The target is a response regulator receiver domain-containing protein from Nitrosomonas. Receiver domains commonly act as phosphorylation-controlled switches in bacterial signalling.

Target sequence: MTARIAHVDDDSDIREAVEQILRKNGYEVQSYVSMQDFIDSLQNDANRPDLAILDVMVESMDAGLTAYAQIHKRYPQIQTIFLTSLGDMIRPYFEDGSHEWVCIMEKPVEPVSLLATINDRLKRREK

The starting binder is a small bundle of three helices.

Starting design: SDAEPVGVMTLLFLANLIKGARKGENLDKVYEEFIRVVRRIAKELGVKEVEKFLEELKEIFKRFLRRLQ

Predicted starting complex, target first:
Amino acid sequence: MTARIAHVDDDSDIREAVEQILRKNGYEVQSYVSMQDFIDSLQNDANRPDLAILDVMVESMDAGLTAYAQIHKRYPQIQTIFLTSLGDMIRPYFEDGSHEWVCIMEKPVEPVSLLATINDRLKRREK
Amino acid sequence: SDAEPVGVMTLLFLANLIKGARKGENLDKVYEEFIRVVRRIAKELGVKEVEKFLEELKEIFKRFLRRLQ
């Protein structure tokens, strides 16, 4: 069964690059310009992904928190990966805890690392 | 356990502090707005020790401000 990936990022170059990586590697992928567009798409079960790749630099703090709360409450089966260009700046705040429940990846996205991380998160869902 | 939502909210807090600092925004206002939104969202999610989490965010905020010096 083919895993389905959602990708949210407002940068069209990043969306195209991530789509190319994922489709070349056997995933179904659907991309969204915003968190609101992604959340709205979930009203149709056909759009529900197994995993969502989310950009931490969303338009507003309220939109990001609200969207996450909806995913967590209504769609807890969806695995999440957060992409950031801020990795070095935020890493010290997470070093003491191995926070495997929050998967954070640094941009620019390296294909091998992205694919390995997706596979690892999907395996955790299956436990 | 509330570990995942707490972790995600902490991540978004840091991202918005960094974004605000880069734009020259008033970081005390960014902090206050985040706390107001998180309190609302945490209640909606049924997170138990909300005030304890907010105190942790306050310590993170203080640490962030020191690193800007």
């Amino acid at each position: 069964m083919t895993a389905r990936i959602a990708h949210v990022d407002d940068d069209s170059d990043i969306r195209e690059a991530v789509e190319q990586i994922l489709r070349k590697n056997g995933y179904e992928v659907q991309s969204y310009v915003s968190m609101q567009d992604f959340i709205d798409s979930l009203q149709n079960d056909a759009n529900r992904p197994d995993l969502a790749i989310l950009d931490v630099m969303v338009e507003s703090m309220d939109a990001g928190l609200t969207a996450y709360a909806q995913i967590h409450k209504r769609y807890p089966q969806i695995q999440t990966i957060f992409l950031t260009s801020l990795g070095d700046m935020i890493r010290p705040y997470f070093e003491d805890g191995s926070h495997e429940w929050v998967c954070i990846m640094e941009k620019p996205v390296e294909p091998v690392s992205l694919l390995a991380t997706i596979n690892d998160r999907l395996k955790r869902r299956e436990k | 356990s509330d570990a995942e939502p707490v972790g995600v909210m902490t991540l978004l807090f840091l991202a918005n502090l960094i974004k605000g600092a880069r734009k020259g925004e008033n970081l005390d206002k960014v902090y206050e707005e985040f706390i107001r939104v998180v309190r609302r969202i945490a209640k909606e999610l049924g997170v138990k020790e909300v005030e304890k989490f907010l105190e942790e965010l306050k310590e993170i905020f203080k640490r962030f401000l020191r690193r800007l010096q």

Every structure here is a computed model, and every statement about binding is a prediction, not a laboratory result.

In the starting model, the binder's first helix does most of the touching. Ala3 and Glu4 sit by the target's Trp101, Val8 reaches Tyr68 and Phe82, and Leu11 rests among Val56, Phe82 and Ile104. Further along, Leu14 meets Ile90 and Tyr93, while Ile18 meets Leu86 and Met89. The second helix covers the target helix that carries Met61, Asp62, Leu65 and Ala69, with Arg40 in a salt bridge to Asp62. The third helix adds Ile60 and Arg63 against Tyr93.

Each candidate below is built on the best design so far and compared with it.

## Alanine 15 to valine

The binder's Ala15, in the first helix, touches the target's Val56. This mutation adds a little greasy bulk.

Predicted binding is essentially unchanged, and the best design so far stays as it is. Val15 keeps Val56 and reaches Leu86, while the binder's Pro5 loses Tyr68. The small gain and small loss may simply offset each other.

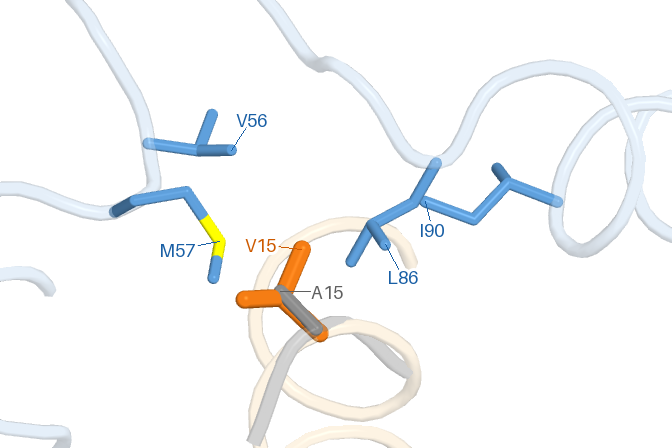
Alanine 15 to valine, with the old side chain gray, the new one orange and the target's Val56, Met57, Leu86 and Ile90 blue. Throughout, dashed lines are the polar contacts of just the one model drawn; the text follows the consensus of the predictions, so the two can differ.

## Alanine 3 to tryptophan, phenylalanine 34 to isoleucine

Ala3, near the start of the first helix, touches the target's Trp101. Phe34, in the second helix, touches Met61 and Leu65.

Predicted binding is weaker, so neither mutation is kept. Trp3 makes only slight contact with Trp101 despite its size, and Ile34 holds Met61 but loses Leu65. The lost greasy contact at Leu65 may contribute, though the pair cannot be separated.

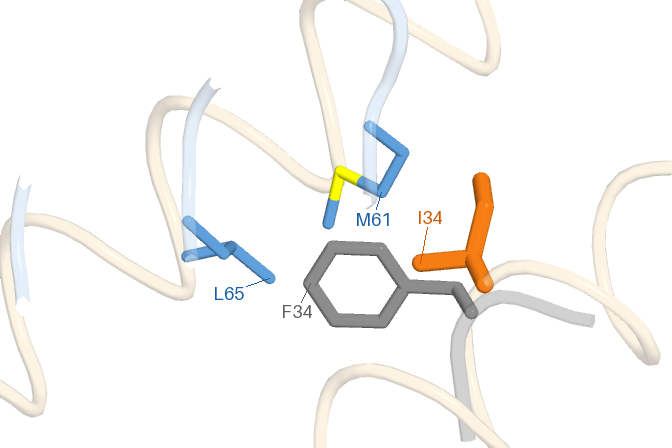
Phenylalanine 34 to isoleucine beside the target's Met61 and Leu65.

## Leucine 11 to phenylalanine, isoleucine 41 to phenylalanine

Leu11 sits mid-interface against the target's Val56, Phe82 and Ile104. Ile41, in the second helix, touches Leu65 and Ala69. Both become larger and aromatic.

The candidate has weaker predicted binding and is set aside. Phe11 keeps its old contacts and adds Thr84, Ile90 and Phe94; Phe41 adds Thr66. Elsewhere, Pro5 loses Tyr68, and Phe34 and Val38 lose Leu65. The larger rings may disturb their neighbours, but which one matters more is unknown.

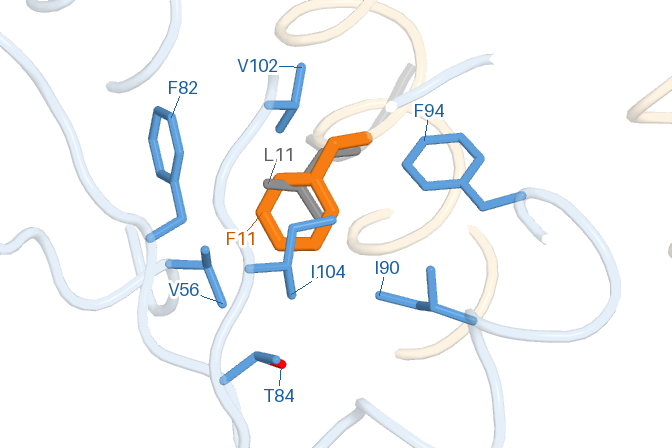
Leucine 11 to phenylalanine among the target's Val56, Phe82, Thr84, Ile90, Phe94, Val102 and Ile104.

## Proline 5 to asparagine, lysine 19 to leucine

Pro5 touches the target's Tyr68 and His72. Lys19, toward the far end of the same helix, touches Met57 and hydrogen-bonds to the backbone of Val58.

Predicted binding is weaker; the best design so far remains in place. Asn5 hydrogen-bonds to Tyr68 but no longer touches His72. Leu19 keeps Met57 and cannot make the hydrogen bond to Val58. That lost polar contact is one possible cause, and the change at position 5 is another.

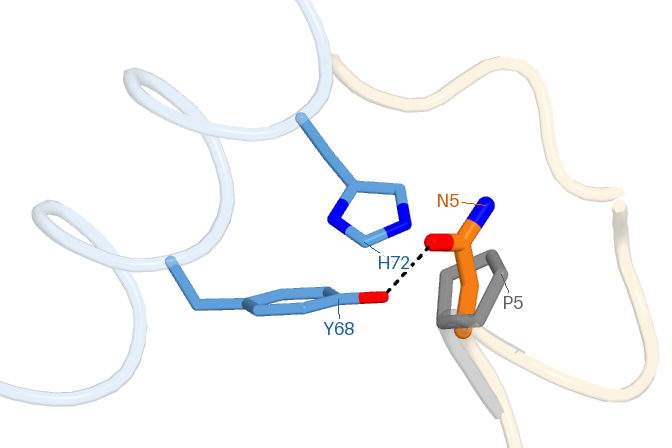
Proline 5 to asparagine near the target's Tyr68 and His72.

## Glutamate 4 to glutamine, leucine 45 to phenylalanine

Glu4 hydrogen-bonds to the target's Tyr68 and touches Trp101. Leu45, in the second helix, lies against Ala69 and His72.

This candidate also shows weaker predicted binding and is not carried forward. Gln4 trades the Tyr68 hydrogen bond for one to the backbone of Trp101. Phe45 loses His72 but meets Gln70 and Lys73, with its own backbone hydrogen-bonding to Lys73. Contacts are exchanged rather than simply lost, so they do not clearly explain the result.

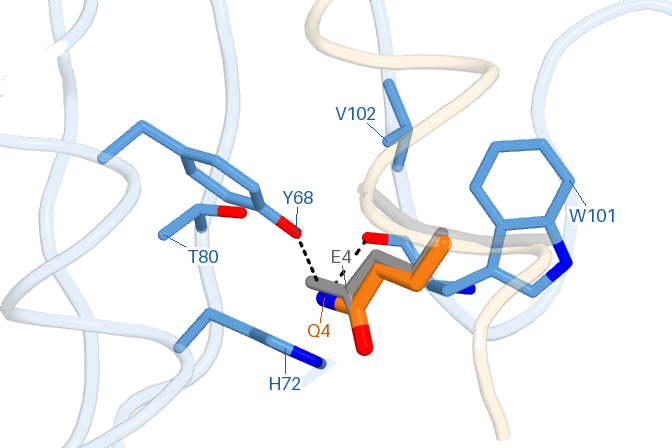
Glutamate 4 to glutamine near the target's Tyr68, His72, Thr80, Trp101 and Val102.

## Leucine 12 to tyrosine, asparagine 16 to tyrosine

Leu12 and Asn16 lie one turn apart on the first helix. Leu12 touches the target's Leu65, and Asn16 touches Met61.

Predicted binding is stronger, and both mutations enter the best design so far. Tyr12 now touches Val56, Gly64, Leu65 and Phe82. Tyr16 covers Met57, Ser60 and Met61 and hydrogen-bonds to the backbone of Val58. Tyrosine offers both a broad ring and a polar hydroxyl, which may suit this mixed surface. The two are not tested apart.

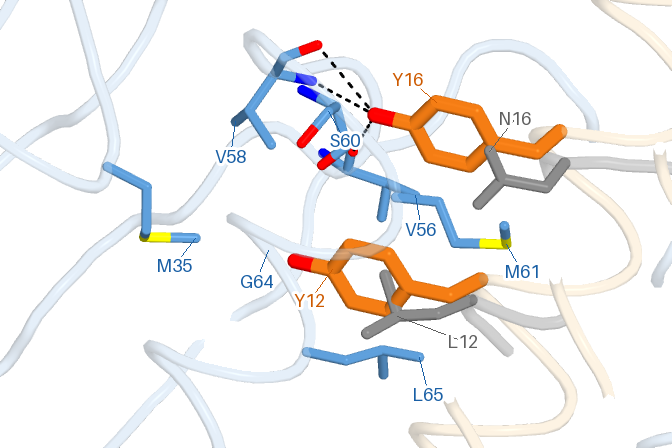
Leucine 12 and asparagine 16 to tyrosine, with the target's Met35, Val56, Val58, Ser60, Met61, Gly64 and Leu65.

## Lysine 19 to leucine

This mutation returns, now alone and beside Tyr16. In the best design so far, Lys19 touches only the target's Met57; its hydrogen bond to Val58 is already gone.

With leucine here, predicted binding is stronger, and the mutation is kept. Leu19 holds the same contact with Met57, although Tyr16 loses its hydrogen bond to the backbone of Val58. A likely reason is that an uncharged, greasy side chain suits Met57 better once lysine has no polar partner.

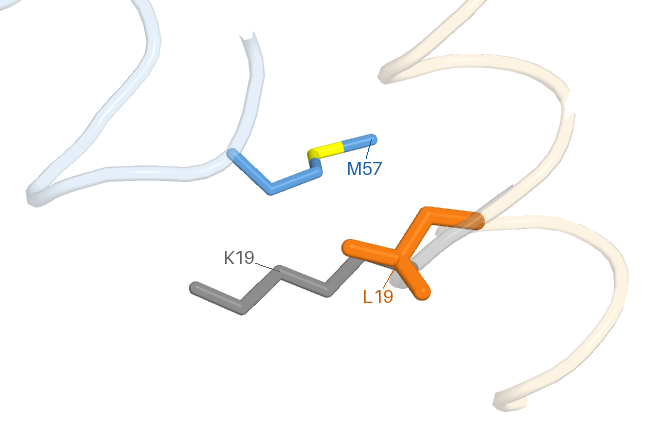
Lysine 19 to leucine beside the target's Met57.

## Isoleucine 18 to threonine, isoleucine 41 to valine

Ile18 touches the target's Leu86 and Met89 from the first helix. Ile41 touches Leu65, Thr66 and Ala69 from the second.

Predicted binding comes out weaker, and both isoleucines stay. Thr18 still touches Leu86 and Met89, but Val41 keeps only Leu65. Both new side chains offer less greasy surface, a plausible reason for the drop, though their shares are unknown.

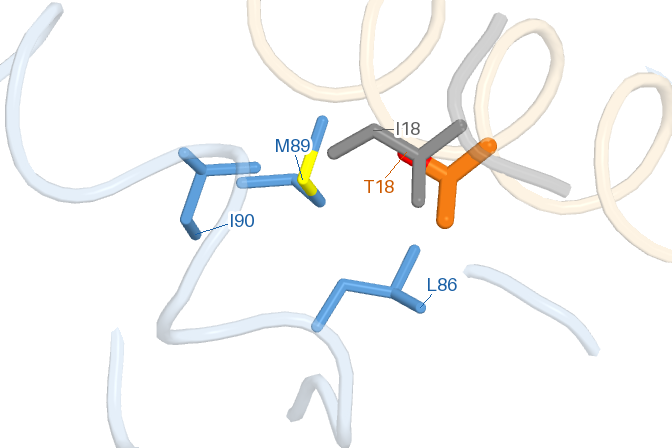
Isoleucine 18 to threonine near the target's Leu86, Met89 and Ile90.

## Leucine 11 to isoleucine, isoleucine 41 to lysine

Leu11 now touches the target's Val56, Phe82, Ile90 and Ile104. Ile41 again starts from Leu65, Thr66 and Ala69.

Predicted binding is much weaker, and the candidate is dropped. Ile11 loses Val56 and gains Phe94. Lys41 forms a salt bridge with Asp62 and a hydrogen bond to Thr66, but gives up Leu65 and Ala69. The new polar contacts may not repay the lost greasy ones; the pairing leaves the larger culprit open.

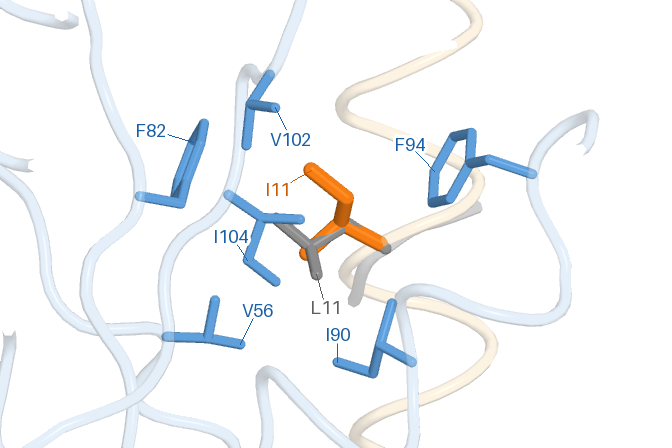
Leucine 11 to isoleucine among the target's Val56, Phe82, Ile90, Phe94, Val102 and Ile104.

## Arginine 40 to asparagine, arginine 63 to tyrosine

Arg40, in the second helix, has a salt bridge with the target's Asp62 and a hydrogen bond to Thr66. Arg63, in the third, touches Tyr93 and hydrogen-bonds to the backbone of Pro92.

Predicted binding is weaker, so both arginines remain. Asn40 has no steady contact with the target, and Tyr63 keeps only Tyr93. Losing the charge pairing with Asp62 is a reasonable suspect, but the change at 63 also removes a hydrogen bond.

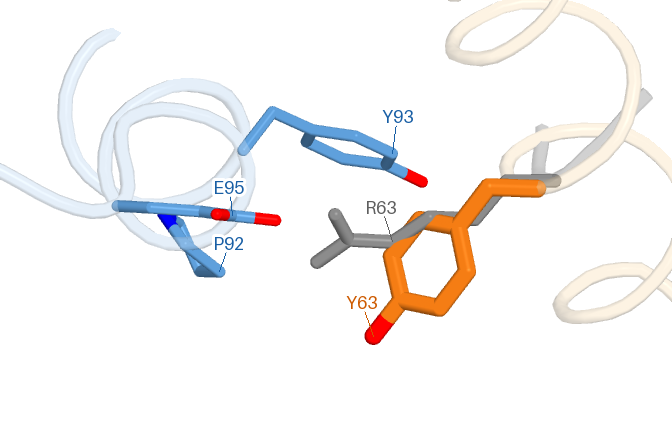
Arginine 63 to tyrosine near the target's Pro92, Tyr93 and Glu95.

## Alanine 3 to serine

Ala3 is tested alone here, starting from its contact with the target's Trp101.

The change leaves predicted binding about level, and alanine stays. Ser3 leaves Trp101 and only grazes His99, while Leu11 loses Ile104. Such a small side chain probably contributes little at this edge.

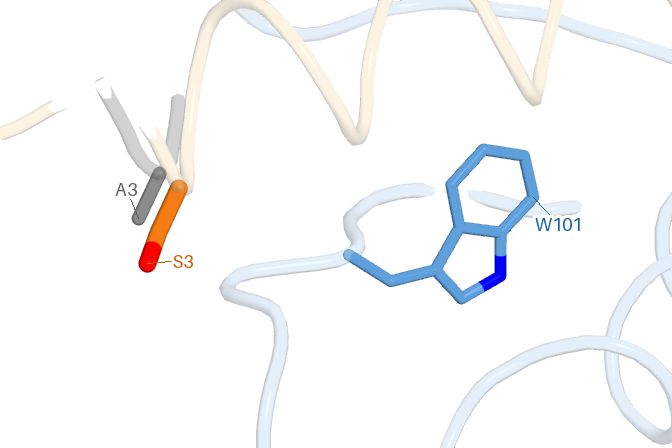
Alanine 3 to serine beside the target's Trp101.

## Tyrosine 12 to glutamate, glutamate 33 to glutamine

Tyr12 touches the target's Val56, Gly64, Leu65 and Phe82. Glu33, in the second helix, makes only slight contact with Met61.

Predicted binding is much weaker, and neither mutation is adopted. Glu12 keeps Val56 and Leu65 but loses Gly64 and Phe82; Gln33 settles more firmly against Met61. A negative charge probably fits poorly among these greasy residues, though the two mutations arrive together.

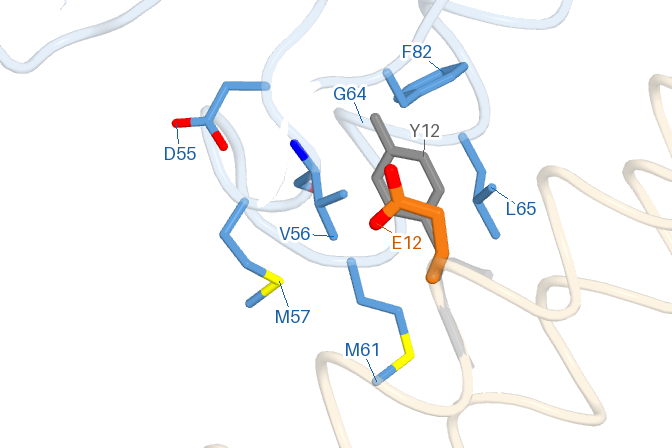
Tyrosine 12 to glutamate near the target's Asp55, Val56, Met57, Met61, Gly64, Leu65 and Phe82.

## Alanine 3 to serine, tyrosine 12 to lysine

The starting contacts are familiar: Ala3 on the target's Trp101, and Tyr12 on Val56, Gly64, Leu65 and Phe82.

Again predicted binding is much weaker, and Tyr12 is retained. Ser3 touches Trp101 and hydrogen-bonds to it. Lys12 hydrogen-bonds to the backbone of Val56 but keeps only Leu65 as a greasy contact. Since serine 3 alone changes little, the loss points to lysine 12, whose charge likely suits this surface badly.

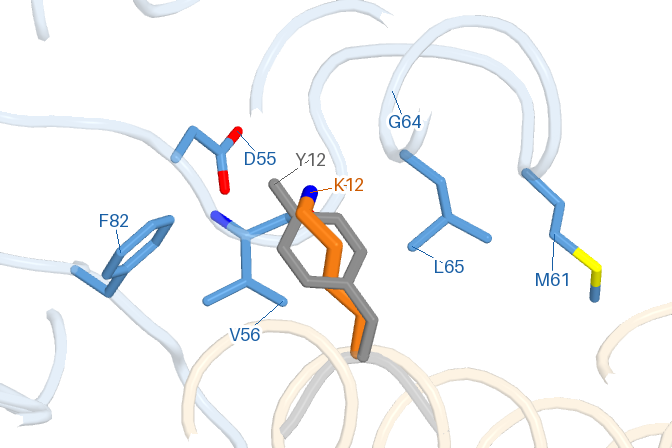
Tyrosine 12 to lysine near the target's Asp55, Val56, Met61, Gly64, Leu65 and Phe82.

## Valine 8 to phenylalanine

Val8, on the first helix, touches the target's Tyr68, Phe82 and Val102. This single mutation puts a large ring there.

Predicted binding is much weaker; valine stays. Phe8 gains Leu65 but loses Val102, and neighbouring Tyr12 loses Phe82. The ring is probably too bulky for the space valine fills.

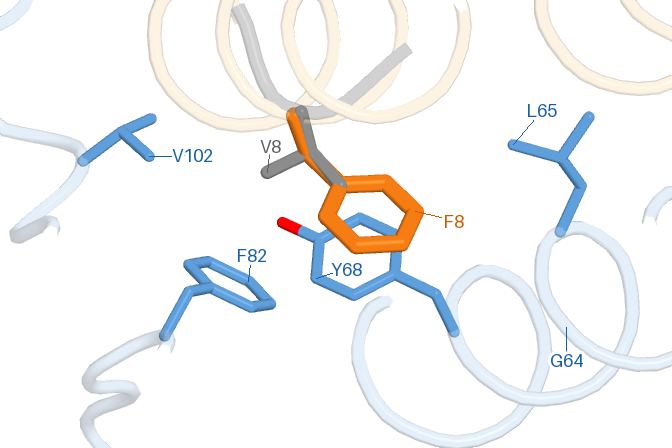
Valine 8 to phenylalanine near the target's Gly64, Leu65, Tyr68, Phe82 and Val102.

## Leucine 14 to tyrosine, glutamate 33 to tryptophan

Leu14 touches the target's Ile90 and Tyr93 from the first helix, while Glu33 only grazes Met61 from the second.

The outcome is weaker predicted binding, with no change to the best design so far. Tyr14 adds Phe94 and Trp33 gains fuller contact with Met61, yet Ile60 and Arg63 both lose Tyr93. Added bulk may disturb the third helix's fit, but neither mutation can be blamed alone.

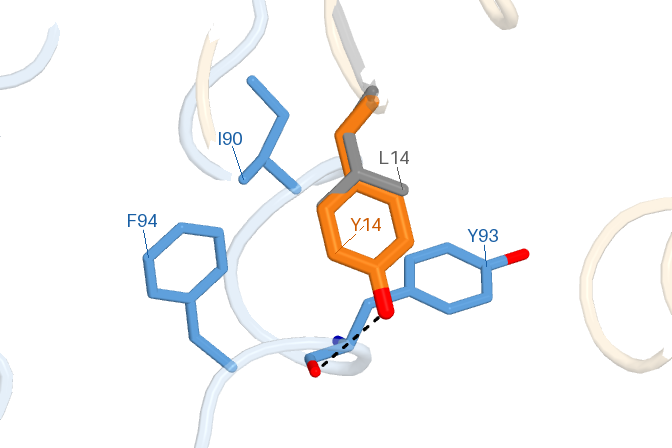
Leucine 14 to tyrosine beside the target's Ile90, Tyr93 and Phe94.

## Phenylalanine 34 to asparagine, phenylalanine 64 to valine

Phe34 touches the target's Met61 and Leu65 from the second helix. Phe64, in the third, makes only slight contact with Tyr93.

Predicted binding is stronger, and both mutations join the best design so far. Asn34 keeps Met61 but loses Leu65; Val64 makes firmer contact with Tyr93. That second change may help, but the contacts do not isolate the source of the gain.

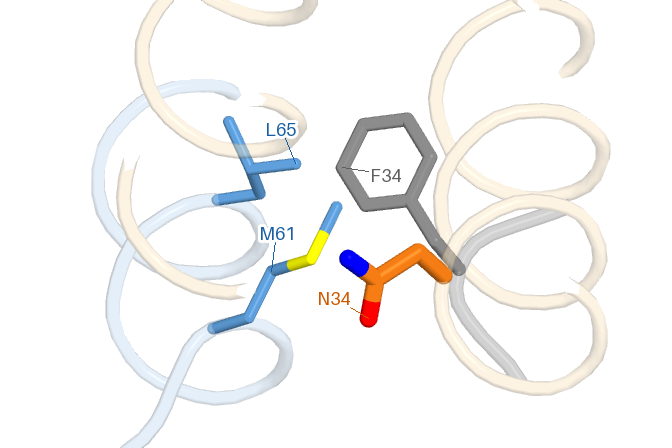
Phenylalanine 34 to asparagine near the target's Met61 and Leu65.

## Glutamate 4 to lysine

Glu4 hydrogen-bonds to the target's Tyr68 and touches both Tyr68 and Trp101. The mutation reverses its charge.

There is no real shift in predicted binding, and glutamate stays. Lys4 keeps Trp101, leaves Tyr68 and hydrogen-bonds to Thr80 instead. One polar contact may stand in for the other.

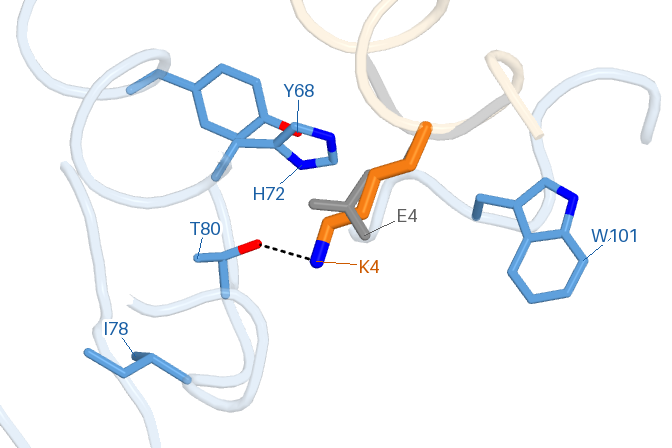
Glutamate 4 to lysine near the target's Tyr68, His72, Ile78, Thr80 and Trp101.

## Threonine 10 to valine

Thr10 touches the target's Phe94 from the first helix. Valine is similar in size but lacks the hydroxyl.

Predicted binding holds about steady, so threonine remains. Val10 touches Phe94 just as Thr10 does, and the similar size probably explains the small effect.

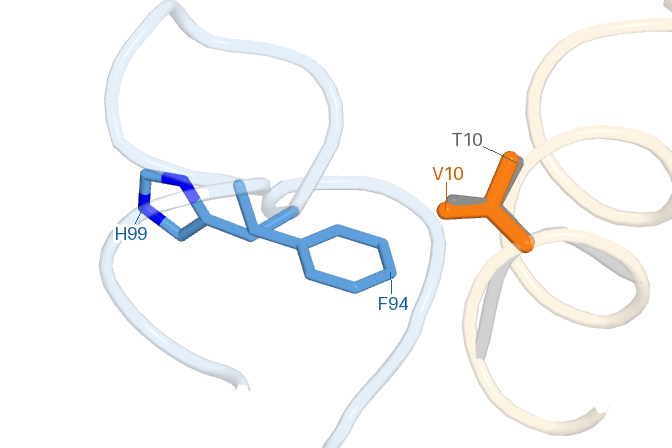
Threonine 10 to valine near the target's Phe94 and His99.

## Leucine 11 to valine, tyrosine 16 to leucine

Leu11 touches the target's Val56, Phe82, Ile90 and Ile104. Tyr16 touches Val56, Met57, Ser60 and Met61, and now hydrogen-bonds to the backbone of Val56.

Predicted binding is weaker, and both original residues stay. Val11 loses Phe82 but gains Phe94 and Val102. Leu16 keeps only Met61. Without a hydroxyl or an aromatic ring, leucine probably replaces Tyr16 poorly, though the change at 11 may share the blame.

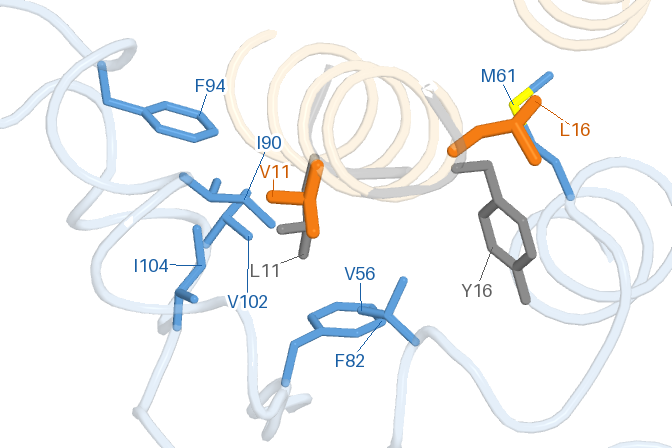
Leucine 11 to valine and tyrosine 16 to leucine, with the target's Val56, Met61, Phe82, Ile90, Phe94, Val102 and Ile104.

## The final design

The overall best carries Tyr12, Tyr16, Leu19, Asn34 and Val64. Its predicted binding is much stronger than the starting design's.

Final design: SDAEPVGVMTLYFLAYLILGARKGENLDKVYEENIRVVRRIAKELGVKEVEKFLEELKEIFKRVLRRLQ

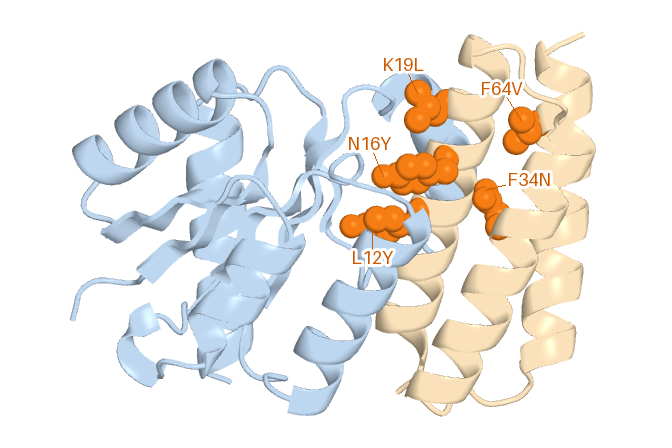
The whole final complex, with the target pale blue, the binder pale orange and the side chains that differ from the start shown as orange spheres.

## What this target wants from a binder

The predictions favor a first helix that lays mostly greasy and aromatic side chains across the target. Position 12 gives the clearest lesson: tyrosine suits the patch around Val56, Gly64, Leu65 and Phe82, while charged replacements fare much worse. Tyrosine at 16 also looks useful beside Met57 and Met61, though it is only ever tested with a partner.

Position 8 favors compact valine over phenylalanine. At 11, leucine outlasts phenylalanine, isoleucine and valine, but always in paired tests. Leucine at 19 suits Met57 when Tyr16 is present; alongside asparagine 5 in the starting design, it brings no gain.

On the second helix, the predictions favor keeping isoleucine 41 against Leu65 and arginine 40 opposite the acidic Asp62, again with the doubt that paired mutations leave. Asparagine 34 and valine 64 are best treated as a successful pair.

The edge is more forgiving: serine at 3, lysine at 4 and valine at 10 each change little alone. What to avoid is charge at position 12, a large ring at position 8, and the assumption that more contacts always mean stronger predicted binding.